The target was a DUF3168 domain-containing protein from Lachnospiraceae.

Target sequence: MKTAEQAIHDCLWKYLAAKLPVYESRPMKDVGYPFGDFEDFSTGYLATKGRALPQITVNLNIWDKHEKRSNVSAICSHLMDYARGLEKAYGYEVSLRISDSTFTINEDRTVTPSIWRGMVSLVFDIL

Starting minibinder sequence: SEEPFEFTDEDFREAGAAIRAIVEARTDVPEAKREEVAKRAQRRFDRLAEIQPENGISKAETFAQALRYAERLLDE

The predicted pose of the binder on its target:
């Protein structure tokens, strides 16, 4: 049986892997572009009257070449749409907390030519 | 002043009625599955309502999510 964190990971992995190469962490080798990687997961809890509800935070990245900023934007935007529509992750009922979820597109100038990084943070409530 | 945003007993009854309308229209789906879908969709409405003060979603979105959930489960 999957944990809630793993269930959400597996859904996101399956969605992204259908669109681009995806890795559990940033590759140490040049794997070409575009690609995505998972950065970290954390489990927190929302205290409600009488109980604590798990929340899963997922951070991941989408990378592409200097001339491909629009592709990073599109992939991040479509990922947000997928996550907003996610209602069930395996045996868990889930809901994206839109107010705490975001993406930011940054230029990485530590290489030449520079590359684009879409930094995606998703927060899911486990219902 | 702003009205408090709370789910009332009538809201829960309206959700139940709307969910029932969706599942009962699906005569192509076996009755046992329609009943299970109705239960699961109601549960989703109730759980979203429970987290509403922290989640900040509207009543309308809460209804929409529960109804969409019912439709998706009927298609599985």
């Amino acid at each position: 049986m999957k944990t809630a964190e793993q269930a959400i990971h597996d859904c996101l992995w399956k969605y992204l892997a259908a669109k681009l190469p995806v890795y559990e962490s940033r590759p140490m080798k040049d794997v070409g572009y575009p690609f995505g990687d998972f950065e970290d997961f954390s489990t927190g809890y929302l205290a409600t009257k009488g109980r604590a509800l798990p929340q899963i935070t997922v951070n991941l990245n989408i990378w592409d070449k200097h001339e491909k900023r629009s592709n990073v934007s599109a992939i991040c935007s479509h990922l947000m749409d997928y996550a907003r529509g996610l209602e069930k992750a395996y045996g868990y009922e889930v809901s994206l907390r839109i107010s705490d979820s975001t993406f930011t597109i940054n230029e990485d100038r530590t290489v030449t030519p520079s590359i684009w990084r879409g930094m995606v943070s998703l927060v899911f409530d486990i219902l | 002043s702003e009205e408090p945003f709370e789910f009332t007993d009538e809201d829960f009854r309206e959700a139940g009625a709307a969910i029932r309308a969706i599942v009962e229209a699906r005569t192509d789906v076996p009755e046992a599955k329609r009943e299970e879908v109705a239960k699961r969709a109601q549960r989703r409405f109730d759980r979203l309502a429970e987290i509403q003060p922290e989640n900040g979603i509207s009543k309308a979105e809460t209804f929409a999510q529960a109804l969409r959930y019912a439709e998706r489960l009927l298609d599985e």

All structures and binding effects described here were computed, and none were measured.

The first mutant combined E36R+E50G+I51V+Q52E. In binder helix 2, Glu50 had formed a salt bridge with target Arg51, and Ile51 had rested against target Leu46 and Asp125; binder Glu36 and Gln52 had no steady contacts. So modified, the binder was predicted to bind less readily, and the starting sequence remained the working design. The mutant could not be placed reliably on the target. Lost charge pairing or a helix loosened by glycine may have contributed, but no substitution could be blamed individually.

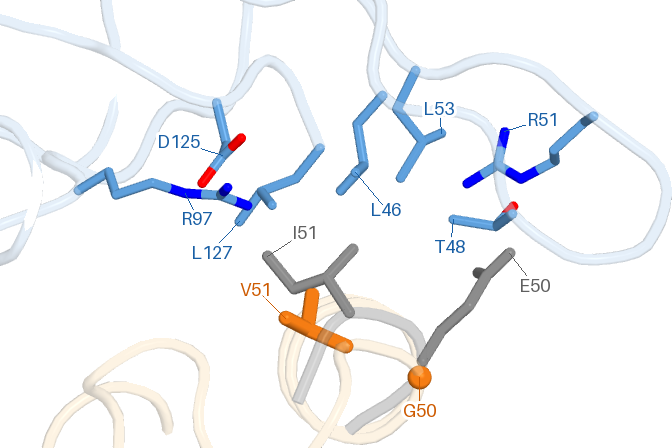
I51V+E50G, overlaid on the earlier pose near target Leu46, Arg51 and Asp125, with old side chains gray, new ones orange and target residues blue. Here and below, any dashes link polar atoms that lie close in one sampled model; some don't hold up in repeat predictions, and the text doesn't count them.

R44L replaced a helix 2 arginine that hydrogen-bonded to the backbone of target Glu87 and Val94 and lay against Glu87 and Leu127. Taken on its own, it appeared to disfavor binding in the model and was dropped. No dependable pose emerged, plausibly because leucine's side chain cannot donate hydrogen bonds.

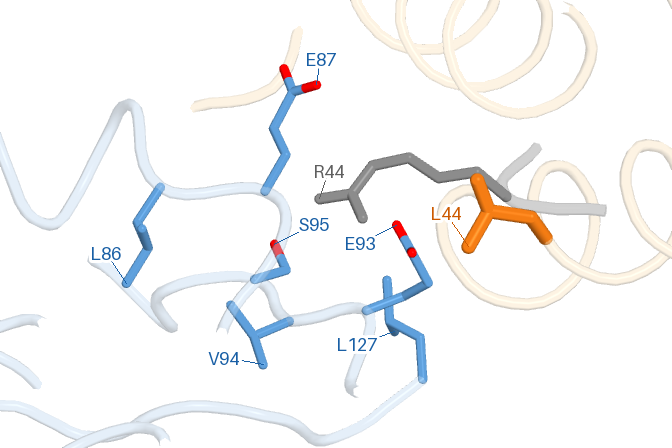
R44L beside target Glu87, Val94 and Leu127.

Q65R changed a helix 3 glutamine that grazed target Glu87 and Ser95. In silico, it lowered affinity and was not kept. The mutant's placement was uncertain, and those faint contacts did not explain the loss.

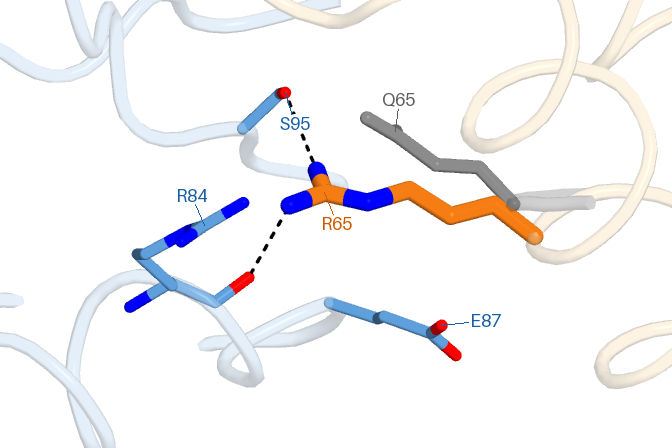
Q65R near target Arg84, Glu87 and Ser95.

L48S altered a helix 2 leucine that nestled against target Leu127. Through this substitution, predicted affinity fell, so leucine stayed. No convincing complex was found; small, polar serine probably could not replace the hydrophobic contact between the leucines.

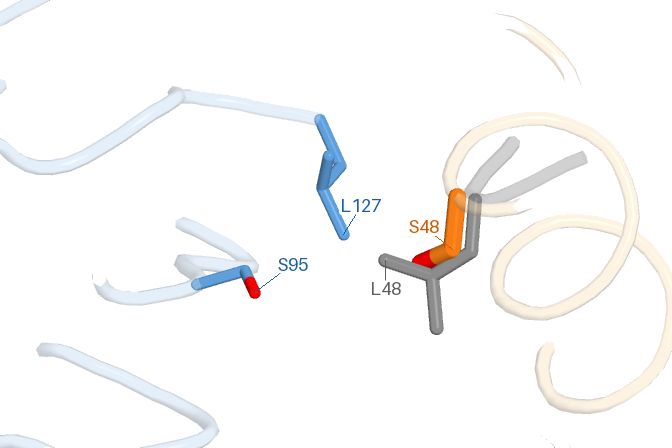
L48S with target Ser95 and Leu127.

Y69Q replaced a helix 3 tyrosine that lay against target Glu87 and Glu93 and hydrogen-bonded to the latter. With it, the modelled association seemed to hold, and the working design was left unchanged. Gln69 still touched target Glu87. Binder Arg44 took over from Arg43 in pairing with target Glu93, and binder Ile51 reached target Leu53. The aromatic ring therefore looked dispensable.

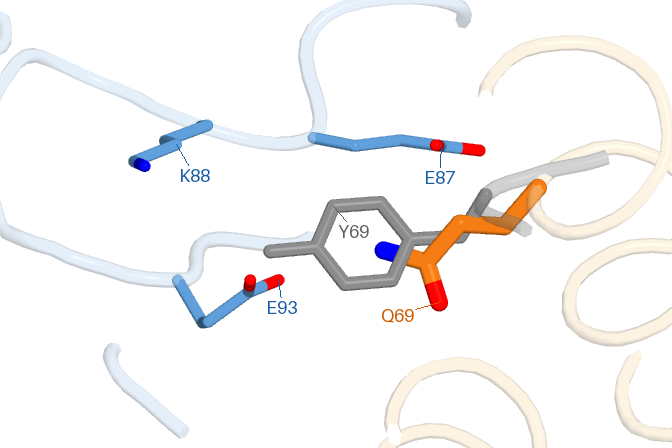
Y69Q beside target Glu87, Lys88 and Glu93.

R68I exchanged a helix 3 arginine that formed a salt bridge with target Glu87. The resulting binder was expected to bind less readily and was set aside. It had no trustworthy pose, perhaps because isoleucine offered no charge to complement the glutamate.

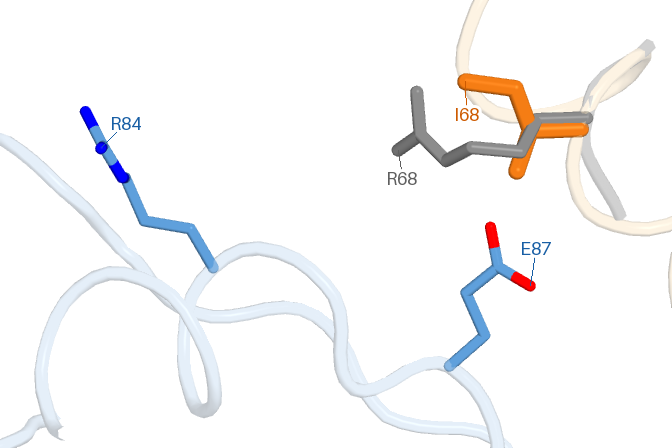
R68I, overlaid on the earlier pose near target Arg84 and Glu87.

N55D changed a binder loop asparagine that brushed target Arg97, Ser99 and Asp125. By itself, it appeared to favor predicted binding strongly, and the mutant became the working design. Asp55 only skimmed target Ser99. Elsewhere, binder Arg44 and Arg47 gained salt bridges to target Glu93, and the backbone of binder Ile51 hydrogen-bonded to target Arg97. Binder Arg44 gave up its backbone bond to target Glu87 and its contact with Leu127, while binder Tyr69 lost its bond to target Glu93. The benefit may have come from this rearrangement, since Asp55's own contacts did not explain it.

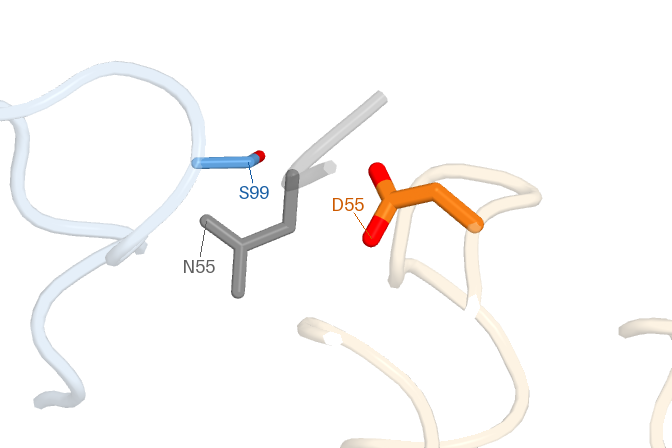
N55D near target Ser99, with the old binder overlaid on the new pose.

I57V shortened a helix 3 isoleucine in light contact with target Ile98. Computationally, it lowered affinity and was not adopted. Val57 had no steady contact, and the pose shifted. Binder Arg40 paired with target Glu93 but approached positive Lys88, and binder Arg44 regained the backbone of target Glu87. Meanwhile, binder Arg47, Leu48 and Ile51 lost target Glu93, Leu127 and Leu46, respectively, which probably outweighed the gains.

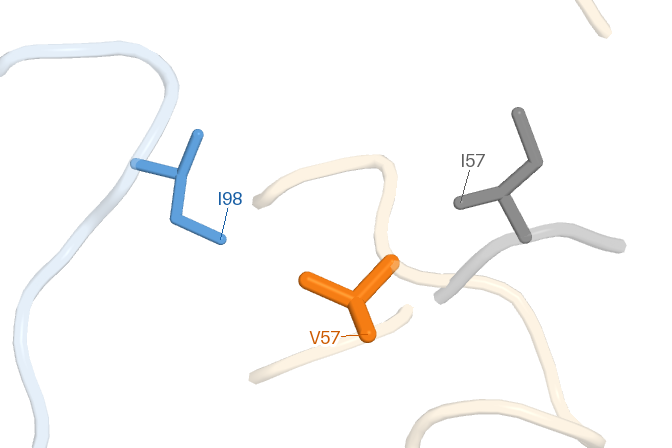
I57V near target Ile98, with the old binder overlaid on the new pose.

P53D replaced a binder loop proline that leaned on target Arg97. This modification made predicted affinity fall sharply, so proline was retained. No reliable binding arrangement remained. Proline's rigid ring may have shaped the loop in a way that an opposite charge near the arginine could not make up for.

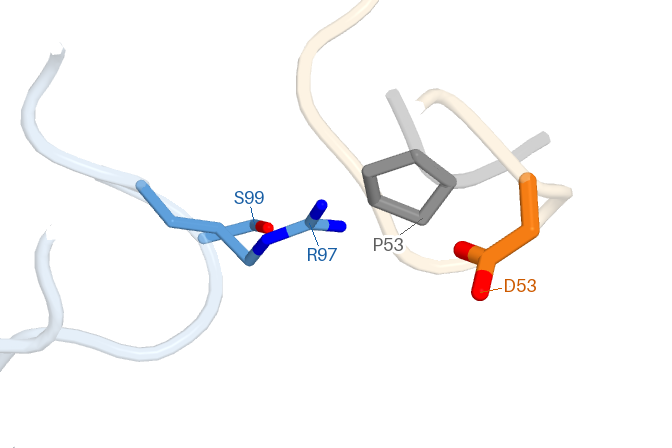
P53D beside target Arg97 and Ser99.

R72K swapped a helix 3 arginine that lay against target Glu87 in a salt bridge. With lysine, the computed association seemed to deteriorate, and arginine stayed. Lys72 kept both interactions and added a hydrogen bond to the backbone of target Gly85, so the contacts did not account for the decline.

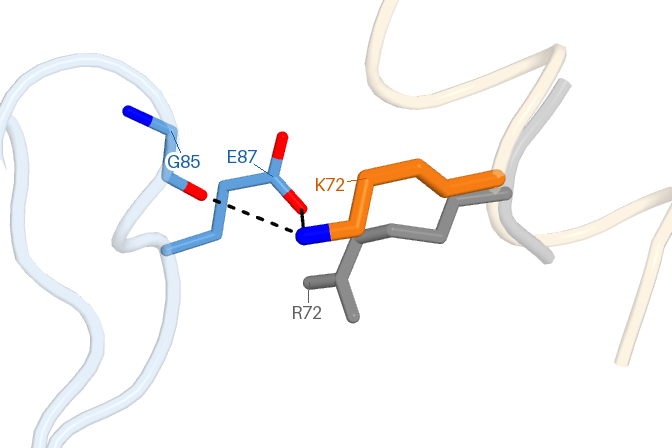
R72K with target Gly85 and Glu87.

E61R reversed the charge of a helix 3 glutamate that paired with target Arg84 and rested on Ile98. The binder was now predicted to bind far less readily, and the mutant was discarded. Its position on the target was unresolved; the substitution likely turned an attraction into repulsion between arginines.

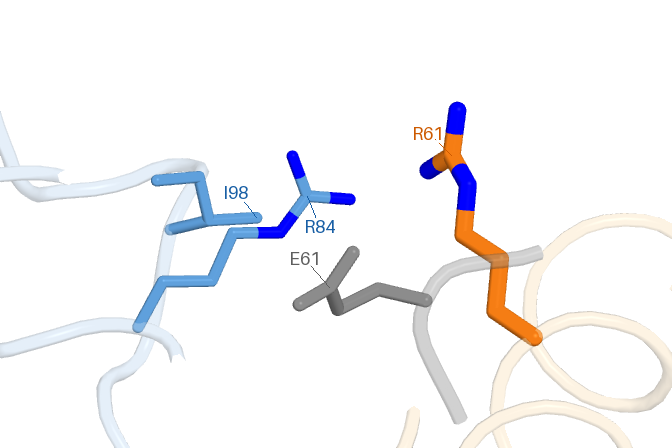
E61R near target Arg84 and Ile98.

The next mutant combined F12H+E54S+I57V+Y69R. Binder Phe12, in helix 1, and Glu54, in the loop, had no steady contacts; Ile57 grazed target Ile98, and Tyr69 lay against target Glu87. Taken together, the substitutions appeared to favor binding in the model, and all entered the working design. His12 and Ser54 made no steady contacts, and Val57 still grazed target Ile98. Arg69 kept the packing and formed salt bridges with target Glu87 and Glu93. Binder Gln52 gained a hydrogen bond to target Asp125, and binder Arg68 no longer had a repulsive contact with target Arg84. The new salt bridges offered a plausible explanation, especially as I57V alone had been unfavorable, but Y69R was never isolated.

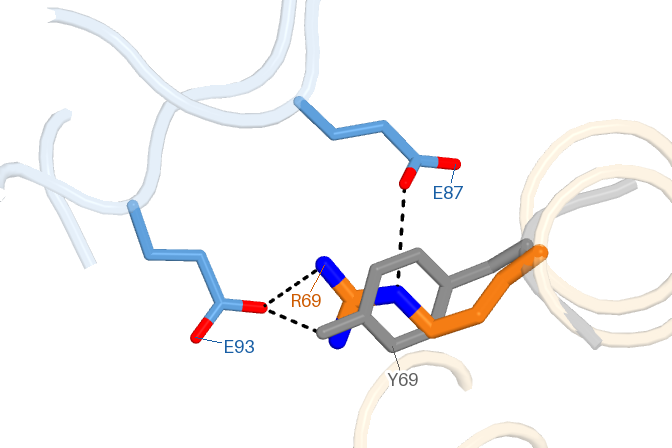
Y69R beside target Glu87 and Glu93.

R40E reversed a helix 2 charge that by then had no steady target contact. In silico, it raised affinity and was carried forward. Glu40 sat near the likewise negative target Glu93, and binder Arg69 lost its salt bridge to that residue. These contacts left the improvement unexplained.

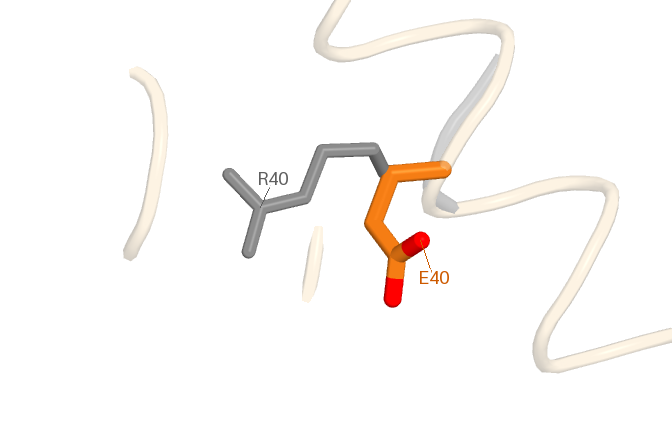
R40E, with no target residue near enough to be drawn.

R47Y+P53W+V57W+R72H introduced aromatic side chains. Binder Arg47 had paired with target Glu93, sat near Arg51, and held Leu127 through packing and a backbone hydrogen bond. Binder Pro53 had brushed target Arg97 and Ser99, and binder Val57 had brushed target Ile98. Binder Arg72 had lain against target Gly85 and Glu87, bonding to the former's backbone and pairing with the latter. Through these substitutions, predicted affinity fell steeply, and none was kept. No credible pose was obtained. Lost arginine contacts and added bulk were both possible causes, but could not be separated.

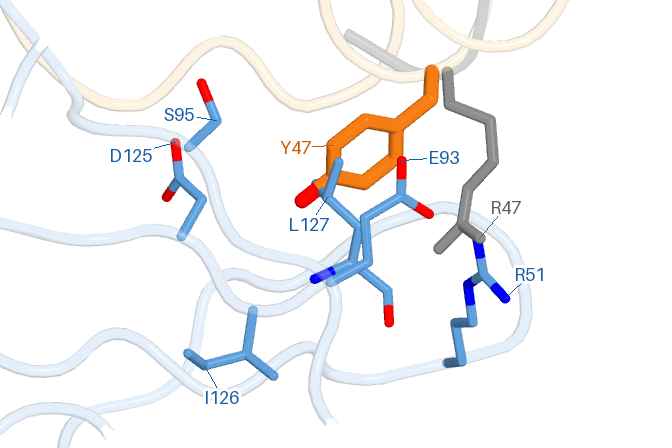
R47Y, overlaid on the earlier pose near target Arg51, Glu93 and Leu127.

R72N changed only the arginine that engaged target Gly85 and Glu87. With it, the modelled association seemed to weaken, and the working design stood. Asn72 made just a hydrogen bond to target Glu87, as did the backbone of binder Arg69 in a new contact. Because lysine had also fared worse despite keeping the salt bridge, arginine's reach or broad guanidinium group probably mattered beyond its charge.

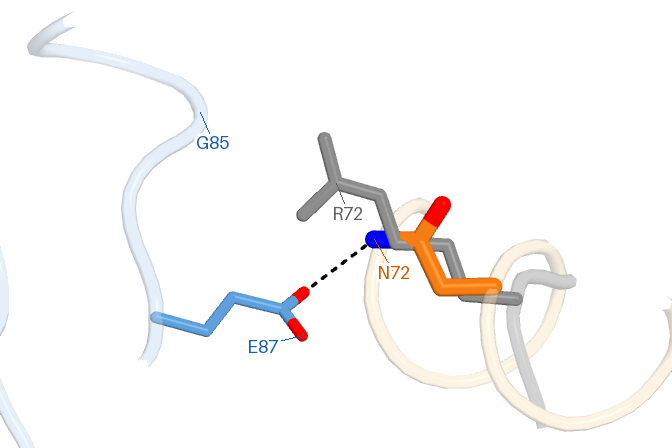
R72N beside target Gly85 and Glu87.

R44K replaced the helix 2 arginine that now touched target Glu87, paired with Glu93 and hydrogen-bonded to the Val94 backbone. Carrying lysine, the binder was expected to bind less readily, so arginine remained. Lys44 formed a salt bridge with target Glu87 instead, while binder Ile51 and Arg68 lost their packing against target Leu127 and Gly85, respectively. Together with R44L, this suggested a need for arginine's ability to bond to several partners at once.

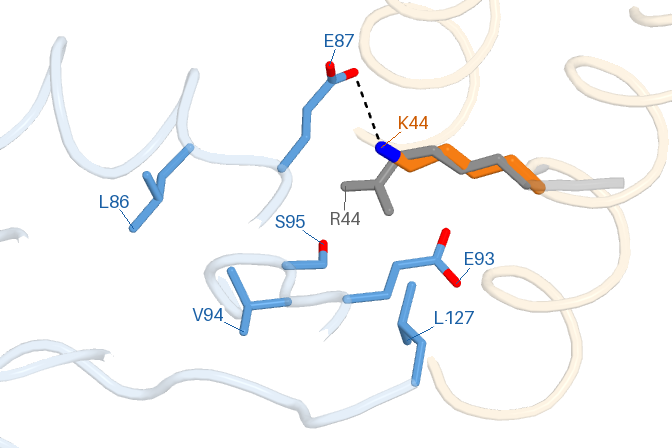
R44K near target Glu87, Glu93 and Val94.

D75A changed a helix 3 aspartate with no steady target contact. On its own, it appeared neutral for predicted binding and was not adopted. Ala75 had no steady contact either, consistent with a position outside the interface.

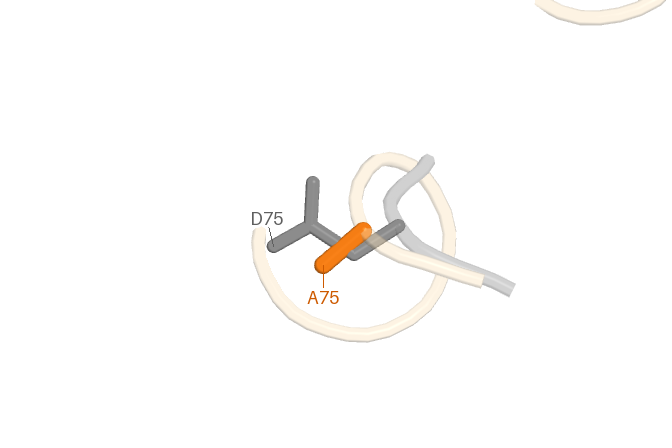
D75A, with no target residue near enough to be drawn.

The best design overall carried F12H+R40E+E54S+N55D+I57V+Y69R. It had a confidently modelled interface and was predicted to bind far better than the starting design.

Final sequence: SEEPFEFTDEDHREAGAAIRAIVEARTDVPEAKREEVAKEAQRRFDRLAEIQPSDGVSKAETFAQALRRAERLLDE

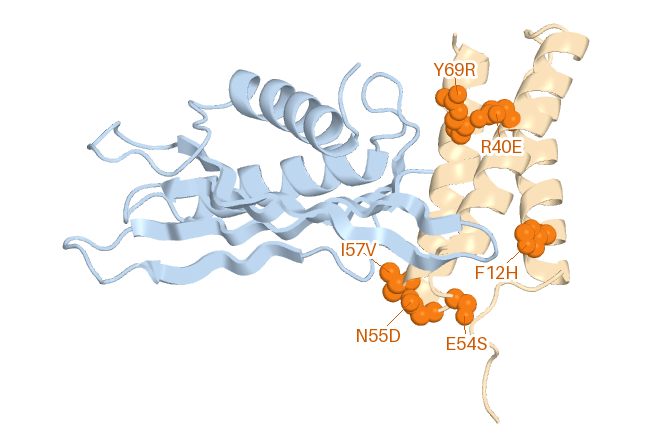
The final complex, with the target pale blue, the binder pale orange and side chains that differ from the start as orange spheres.

For this target, the predictions favored binder arginines at positions 44, 47, 69 and 72, facing target Glu87, Glu93 and nearby backbone. The evidence was clearest at 44 and 72, where even lysine fell short; arginine at 47 and 69 was assessed only in combinations. Binder Arg68, finally bonded to the backbone of target Arg84, was preferred to isoleucine. The predictions also favored acidic Glu61 opposite target Arg84, neutral Gln65 beside target Ser95, and hydrophobic Leu48 against target Leu127, with binder Ile51 packing alongside. In the binder loop they favored Pro53 and Asp55, although the benefit of Asp55, like that of Glu40 in helix 2, had no direct contact to explain it. The single substitutions they most strongly disfavored were replacing the loop proline with aspartate and reversing the charge at binder position 61.